Antibody changes against a DUF3151 domain-containing protein

The target is a DUF3151 domain-containing protein from Actinomycetota: MSEERSIGLSSNGPPETVLPPPPEPLTEALAVAVGRDAVASVVAGYPTWSVAWAALGDHGRDDLERYAAYRVGYHRGLDLLRHSGWRGSGYVRWAFEPNRGFLRCLVGLRTAAEAIGEQDETERIDVFIDQLDPGWDRQTNLDANDAGDLS

The starting antibody Fv, numbered sequentially along each chain: VH: QVQLVQSGGGLVQPGGSLRVSCAASGFTLSDAIMDWVRQAPGKGFEWVGRSLRKSLGYTTEYAASVRGRFTISRHTSEDLLYLELNTVKTEDTAVYFCARHHLIKRYGIKTVSGFDIWGQGTMVTVSS VL: DIQMTQSPSSVSASVGDRVIITCRASQGIYKKLAWYQQKPGRAPRLLIYDASKLLSGVPSRFSGRGSGTEFTLTINSLQPEDFATYYCQQYFDLPFTFGGGTKVEIK

Folding the sequences together gives this model.
Amino acid sequence: MSEERSIGLSSNGPPETVLPPPPEPLTEALAVAVGRDAVASVVAGYPTWSVAWAALGDHGRDDLERYAAYRVGYHRGLDLLRHSGWRGSGYVRWAFEPNRGFLRCLVGLRTAAEAIGEQDETERIDVFIDQLDPGWDRQTNLDANDAGDLS
Amino acid sequence: QVQLVQSGGGLVQPGGSLRVSCAASGFTLSDAIMDWVRQAPGKGFEWVGRSLRKSLGYTTEYAASVRGRFTISRHTSEDLLYLELNTVKTEDTAVYFCARHHLIKRYGIKTVSGFDIWGQGTMVTVSS
Amino acid sequence: DIQMTQSPSSVSASVGDRVIITCRASQGIYKKLAWYQQKPGRAPRLLIYDASKLLSGVPSRFSGRGSGTEFTLTINSLQPEDFATYYCQQYFDLPFTFGGGTKVEIK
């Protein structure tokens, strides 16, 4: 009697969730924020947005700071996924830019969890990522940026 | 053609003041994040400060060595960038460059990197 | 402040040589590092951003690699126009800081 969330089969395949794009003021503030204090100030103004917490996690001073920032961003990302129609299953893919803040938090959390010895969480996250974006090459995509020179 | 053309500078006594100007061509200065970077004779570079773009109110940030003494501002026409050097010290002797922040896209978000366009430099000499 | 240490401070090389310049950060800066070329009496020229990405118009003989605290600039097959001083710069945290430079001289 367990109820797994079913993926509705349609003419277009399994469901795909794309998060709303971050507000332009948030992305503009992040664009110019340099250093941990500046990023933390942006997060204080936009605490519900995973992309802000991903940036703060990137400036974590140790594994616990990174863990905490990515954990919050992951949790806030789950809230936003629910508001976007996600029902616990289906794809949330890196190919769509608005999803990247959430996925960055999830990978960051996985790395931080491993560093502090939280093995069960590390394994859970790996399974979860594989469900969200099957075949995602995390190493290649996180090392490669989008288009470079915008000037 | 994108370029930055500087003017001003010269000799100033310790405790004095002067202004260096920077004009852009080939791009809209008000849309750019602009920095000042200096190079003492025969030495490397030191970041002086920056002015964010118009959409962020031209907010400024300064290196600790110059904070409270130097001011970065924009002309009301929005086509000139200024560096005002006040209460200058002999340690302020350098070639001063204005530079445009290089904007890139990282993970779908615009962000700054280094400096892709530099002015020709303006020599400021602080000597008694 | 993040300290950037370059080595060597100078190198003597011939046209066609491979030149490797190293930059070390005093703390992790991810890939937020730029490389510049400066000729005497001139403004610096941005070559590489994000440690490894060539700016448009920069010859492919320039390459960069590294992350964290260790970075290298490689010039494959040095050309006469490459004799200059090279600087790294971090943009991970304010203040922005630069390496001390590496002068590439003709042997």

All structures and outcomes here are computed predictions, not laboratory measurements.

Round 1. Heavy Leu103 makes a backbone hydrogen bond with target Leu150, while light Tyr91 grazes target Val34 and light Phe96 rests against it. How do heavy Leu103 to Tyr, light Tyr91 to Leu and light Phe96 to Tyr affect recognition?

Result: Predicted recognition suffers greatly. No reliable binding arrangement emerges, so no one change can be blamed.

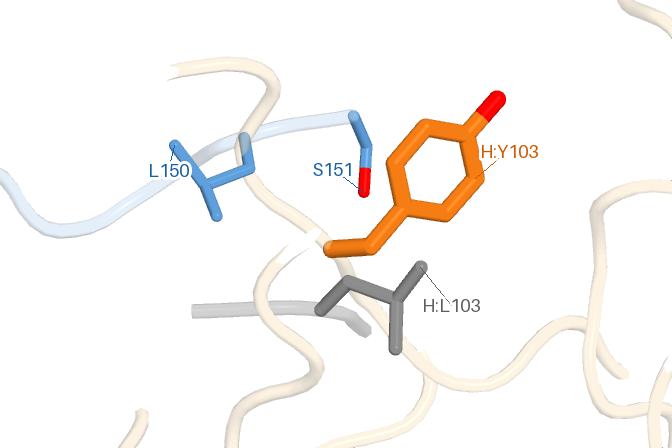
Heavy Leu103 to Tyr, overlaid on the parent's pose near target Leu150 and Ser151, with the old side chain gray, the new orange and target residues blue. Throughout, dashed lines are the polar contacts of just the one model drawn; the text counts only contacts that most of the models share.

Round 2. Light Leu94, in CDR-L3, sits against target Val34. Is the binder worse than the parent sequence after Leu94 to Thr?

Result: Yes, it is predicted to bind far worse, and its placement becomes uncertain. Shorter, polar threonine probably covers the hydrophobic valine poorly.

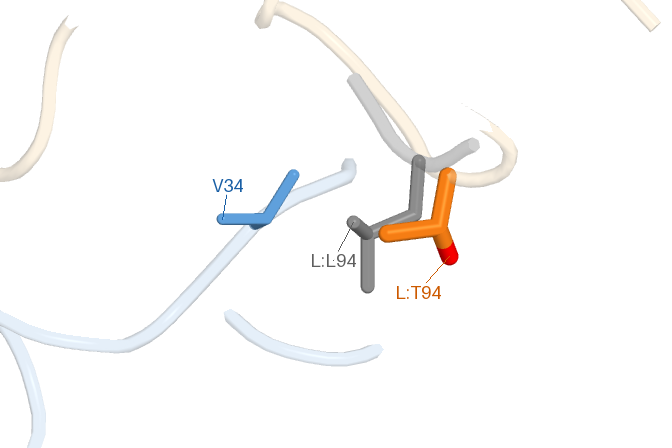
Light Leu94 to Thr beside target Val34.

Round 3. Heavy Leu56 contacts target Glu28 and Val32, heavy His101 has no steady partner, and heavy Lys105 forms a salt bridge with target Glu97 and touches Leu150. What are Leu56 to Val, His101 to Arg and Lys105 to Arg likely to do to binding?

Result: They are predicted to diminish it sharply. Position 105 stays positive, but without a dependable modelled complex the cause is unclear.

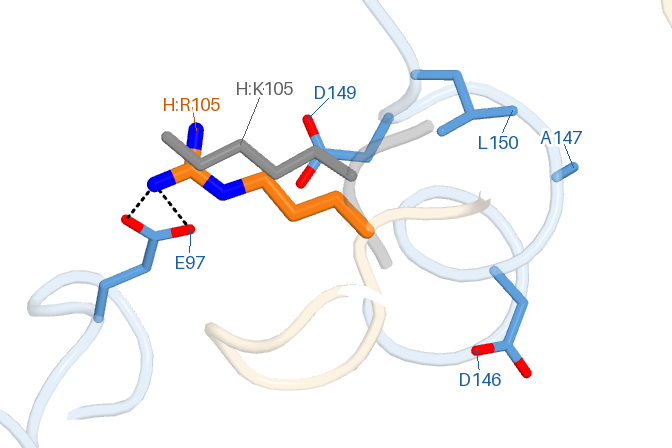
Heavy Lys105 to Arg among target Glu97, Asp146, Ala147, Asp149 and Leu150.

Round 4. Heavy Thr111, in CDR-H3, brushes target Leu30 and Ala31. What effect does Thr111 to Ser have on recognition?

Result: Predicted recognition improves, and this becomes the parent sequence. Serine brushes only Ala31. Losing a methyl group may ease the loop's fit against the target helix, though no new contact explains the gain.

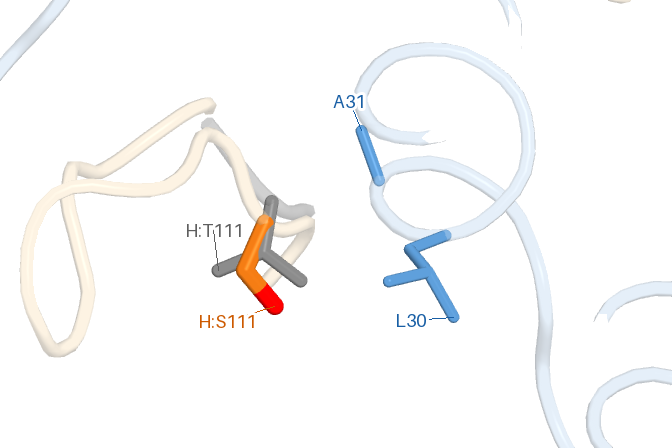
Heavy Thr111 to Ser near target Leu30 and Ala31.

Round 5. Heavy Gly108 lightly touches target Glu97 and Arg100, heavy Ile109 lies against target Thr27 and Val51, and heavy Ser111 grazes target Ala31. Is binding worse after Gly108 to Leu, Ile109 to Phe and Ser111 to Leu?

Result: Yes, predicted binding is far worse, with no trustworthy pose. All three side chains grow, so crowding is plausible.

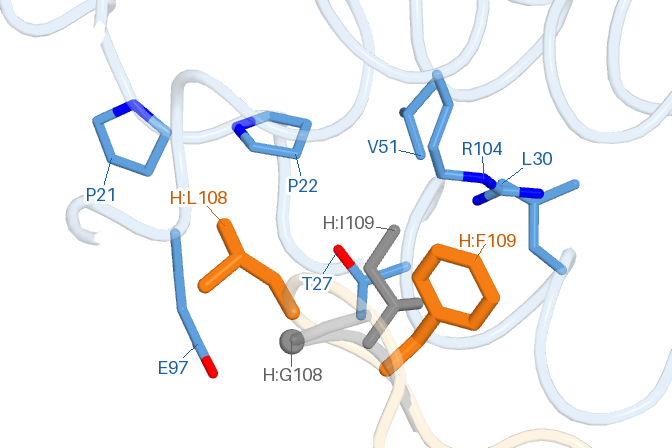
Heavy Ile109 to Phe and Gly108 to Leu near target Thr27, Val51, Glu97 and Arg104.

Round 6. Heavy Ile33 rests on target Val32, heavy Arg53 forms a salt bridge with target Glu28, and heavy Arg106 skims target Asn145 and Asp146. What are Ile33 to Val, Arg53 to Tyr and Arg106 to Lys likely to do?

Result: They are predicted to enhance binding, and all three enter the parent sequence. Tyr53 hydrogen-bonds to Glu28 and lies against it and Val32. Val33 only grazes Val32, and Lys106 keeps the same light contacts. Heavy Val112 gains contact with Val32 and light Tyr30 gains hydrogen bonds to target Gly60 and Arg66, while heavy Ile109 leaves target Val51. This round cannot apportion the credit.

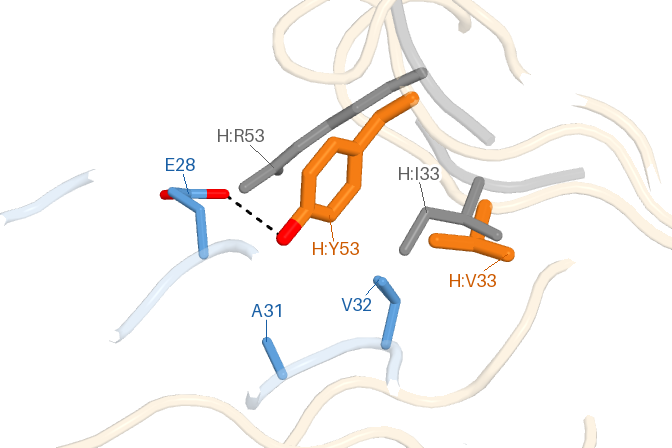
Heavy Arg53 to Tyr and Ile33 to Val near target Glu28, Ala31 and Val32.

Round 7. Heavy Ile104 contacts target Gly148, and heavy Ile109 contacts target Thr27. Heavy Tyr107 nestles against target Trp94, Arg104 and Leu142, hydrogen-bonding to Leu142 and Asp146. How do Ile104 to Val, Tyr107 to Val and Ile109 to Thr affect recognition?

Result: Predicted recognition suffers badly. Thr109 keeps Thr27 and Val104 still grazes Gly148, but Val107 trades all the tyrosine's partners for target Glu97, and heavy Lys105 loses its salt bridge. The missing ring is a likely cause, though not isolated.

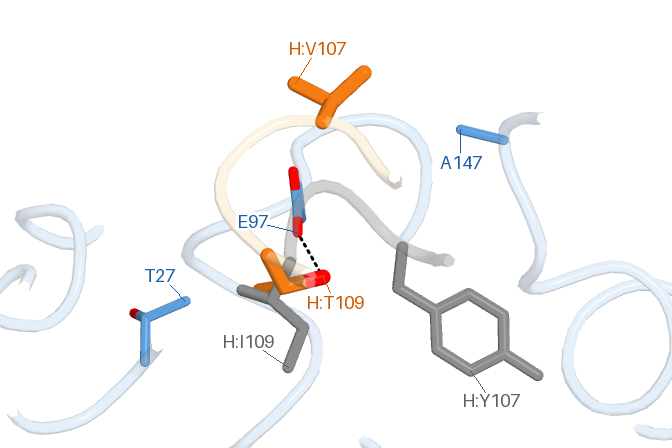
Heavy Tyr107 to Val and Ile109 to Thr near target Thr27, Glu97 and Ala147, with the parent overlaid on the new pose.

Round 8. Light Phe92 makes a backbone hydrogen bond with target Gly35 and leans on target His59. Is the binder worse after Phe92 to Tyr?

Result: No, it is predicted to bind about the same, so the parent sequence stays. Tyrosine keeps both contacts and hydrogen-bonds to the His59 backbone, suggesting that the shared ring matters more than the hydroxyl.

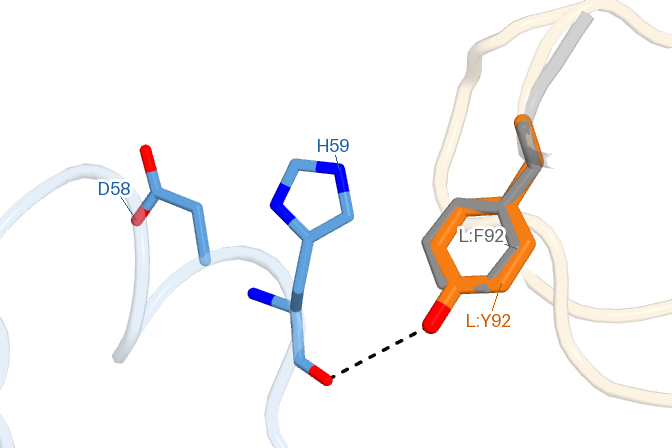
Light Phe92 to Tyr beside target Asp58 and His59.

Round 9. What is light Phe92 to Asp likely to do at that same site by target Gly35 and His59?

Result: It is predicted to diminish binding. The Gly35 bond survives, but the His59 contact goes, as do light Tyr30's bonds to target Gly60 and Arg66. Aspartate lacks a ring and may be repelled by nearby target Asp58.

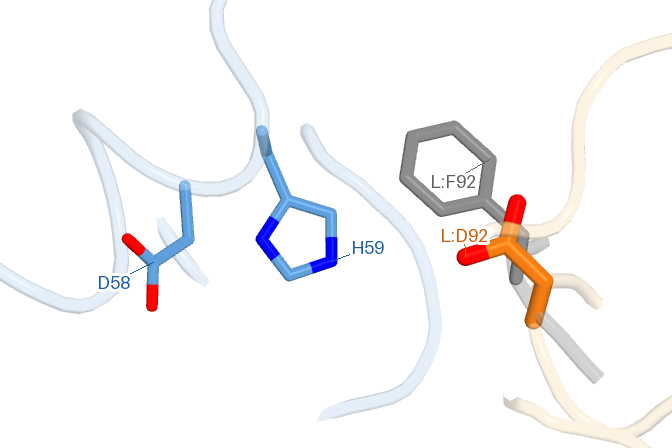
Light Phe92 to Asp beside target Asp58 and His59.

Round 10. Heavy Tyr53 engages target Glu28 and Val32, heavy Asp116 sits near the like-charged target Asp149, and light Lys53 hydrogen-bonds to the target Asp143 backbone. How do heavy Tyr53 to His, heavy Asp116 to His and light Lys53 to Trp affect recognition?

Result: Predicted recognition suffers. Trp53 keeps the bond and spreads over target Asp143 to Asn145, and His116 grazes target Ser151. However, His53 loses Glu28, and heavy Arg50, Leu52 and Leu56 lose Val32. The loosened CDR-H2 grip may outweigh the gains.

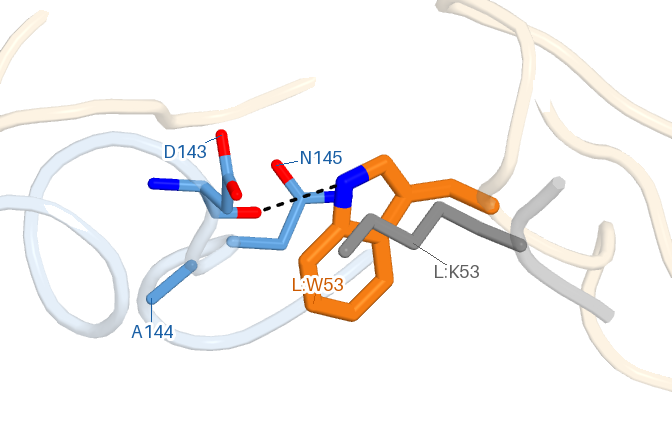
Light Lys53 to Trp along target Asp143, Ala144 and Asn145.

Round 11. Heavy Ile104 lies against Gly148 in the target's tail. Is binding worse after Ile104 to Phe?

Result: No, predicted binding is about the same, and the change is not kept. The ring merely skims target Gly148 to Leu150, so its bulk apparently finds no pocket.

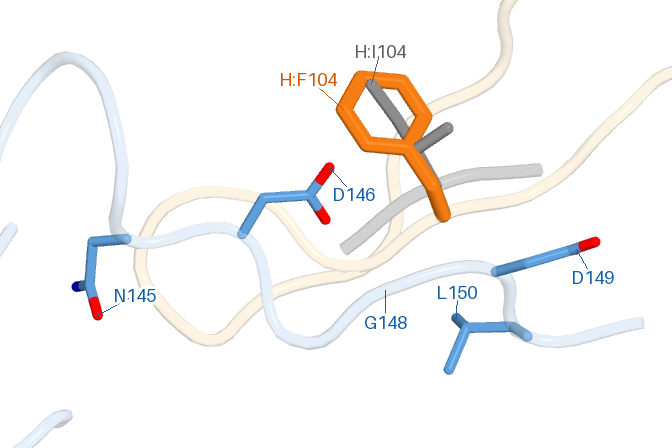
Heavy Ile104 to Phe near target Gly148, Asp149 and Leu150.

Round 12. Heavy Arg100 hydrogen-bonds to target Ser151, heavy Tyr107 lies against target Trp94, Arg104 and Leu142, and heavy Gly108's backbone bonds to target Asp146. What are heavy Arg100 to Asp, Tyr107 to Leu and Gly108 to Val likely to do?

Result: They are predicted to diminish binding greatly, and the pose shifts. Asp100 has no steady partner, Leu107 only grazes target Glu97 and Arg100, and Val108 meets target Pro22 and Glu97. Heavy Leu103 and Lys105 lose their bonds to the tail, and the Glu97 salt bridge breaks. Together, the changes seem to unseat CDR-H3.

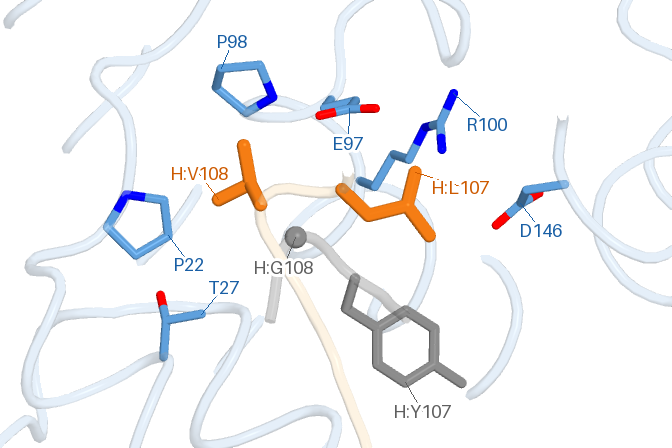
Heavy Tyr107 to Leu and Gly108 to Val near target Pro22, Glu97, Arg100 and Asp146, with the parent overlaid on the new pose.

Round 13. Heavy Leu56, in CDR-H2, contacts target Val32. What effect does Leu56 to Phe have on recognition?

Result: Predicted recognition looks essentially the same, so leucine stays. The ring also reaches target Glu28 and Ala29, but heavy Val112 loses Val32 and heavy Arg100 loses target Ser151, perhaps offsetting this.

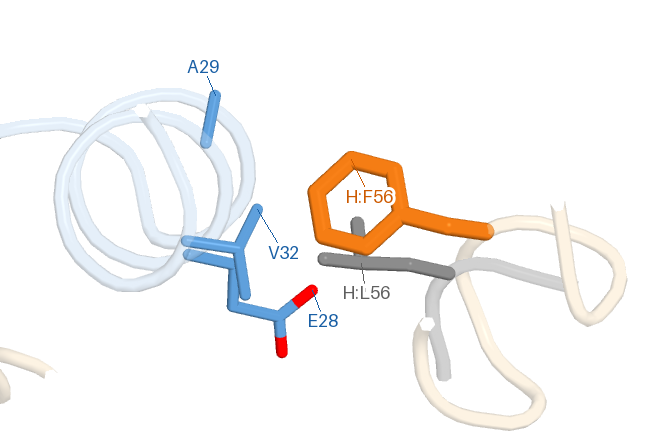
Heavy Leu56 to Phe against target Glu28, Ala29 and Val32.

Round 14. Heavy Leu56 touches target Val32, heavy Leu103 pairs with the target Leu150 backbone, and heavy Asp116 neighbors target Asp149. Is binding worse after Leu56 to Asp, Leu103 to Asn and Asp116 to Ala?

Result: Yes, it is predicted to be far worse. Asn103 keeps the backbone bond, but Asp56 and Ala116 have no steady partners, and heavy Lys105 loses its salt bridge. Aspartate may be a poor match for hydrophobic Val32 and acidic target Glu28, though it is not tested alone.

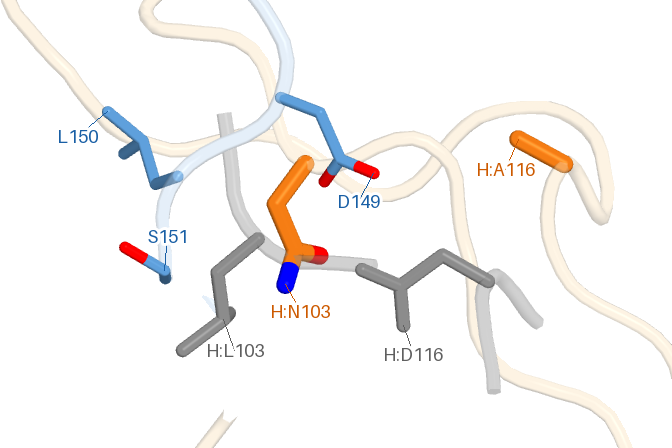
Heavy Leu103 to Asn and Asp116 to Ala near target Asp149, Leu150 and Ser151.

Round 15. Heavy Tyr53 hydrogen-bonds to target Glu28 and contacts Val32. What is Tyr53 to Arg, restoring the starting residue, likely to do?

Result: Likely nothing, by the prediction, so tyrosine stays. Arginine restores the Glu28 salt bridge, and heavy Ile109 regains target Val51. Round 6's gain therefore probably owes more to heavy Val33, Lys106 or both.

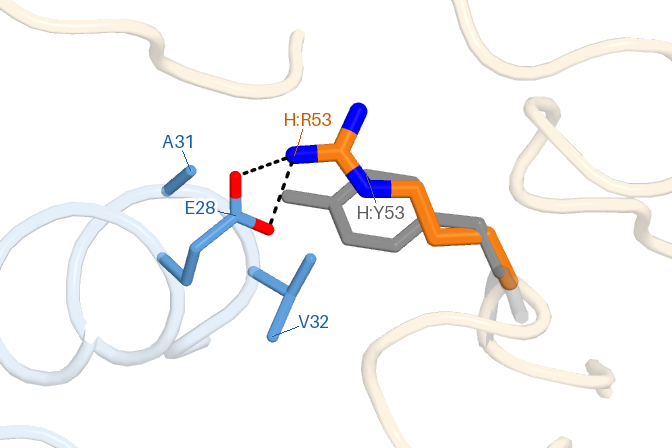
Heavy Tyr53 to Arg near target Glu28, Ala31 and Val32.

The best design comes from round 6 and carries heavy Ile33 to Val, Arg53 to Tyr, Arg106 to Lys and Thr111 to Ser. It is predicted to bind far better than the start, with a confidently modelled interface: VH: QVQLVQSGGGLVQPGGSLRVSCAASGFTLSDAVMDWVRQAPGKGFEWVGRSLYKSLGYTTEYAASVRGRFTISRHTSEDLLYLELNTVKTEDTAVYFCARHHLIKKYGIKSVSGFDIWGQGTMVTVSS VL: DIQMTQSPSSVSASVGDRVIITCRASQGIYKKLAWYQQKPGRAPRLLIYDASKLLSGVPSRFSGRGSGTEFTLTINSLQPEDFATYYCQQYFDLPFTFGGGTKVEIK

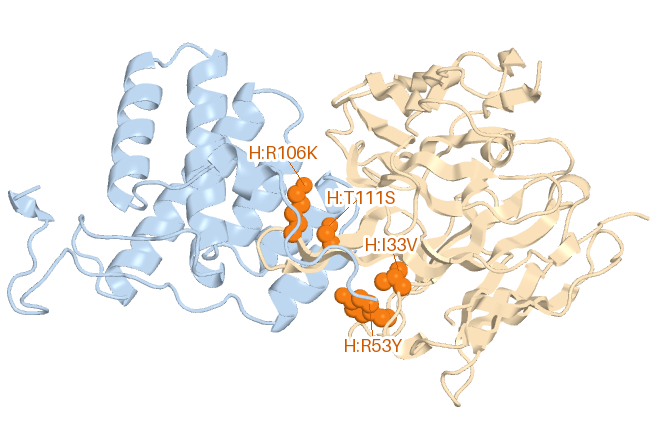
The final complex, with the target pale blue, the binder pale orange and changed side chains as orange spheres.

The predictions favor hydrophobic cover for target Val32 and Val34: leucine at light 94, and leucine or phenylalanine at heavy 56. They favor an aromatic ring at light 92 against target His59, tyrosine or arginine at heavy 53 to engage target Glu28, and serine over threonine at heavy 111.

On evidence from combined changes, they also favor keeping heavy Tyr107 against target Trp94, Arg104 and Leu142, heavy Lys105 paired with target Glu97, heavy Gly108 small, and CDR-H3's backbone bonds to the target's tail. They disfavor threonine at light 94, aspartate at light 92, and combinations that crowd CDR-H3 or loosen the hold on Val32.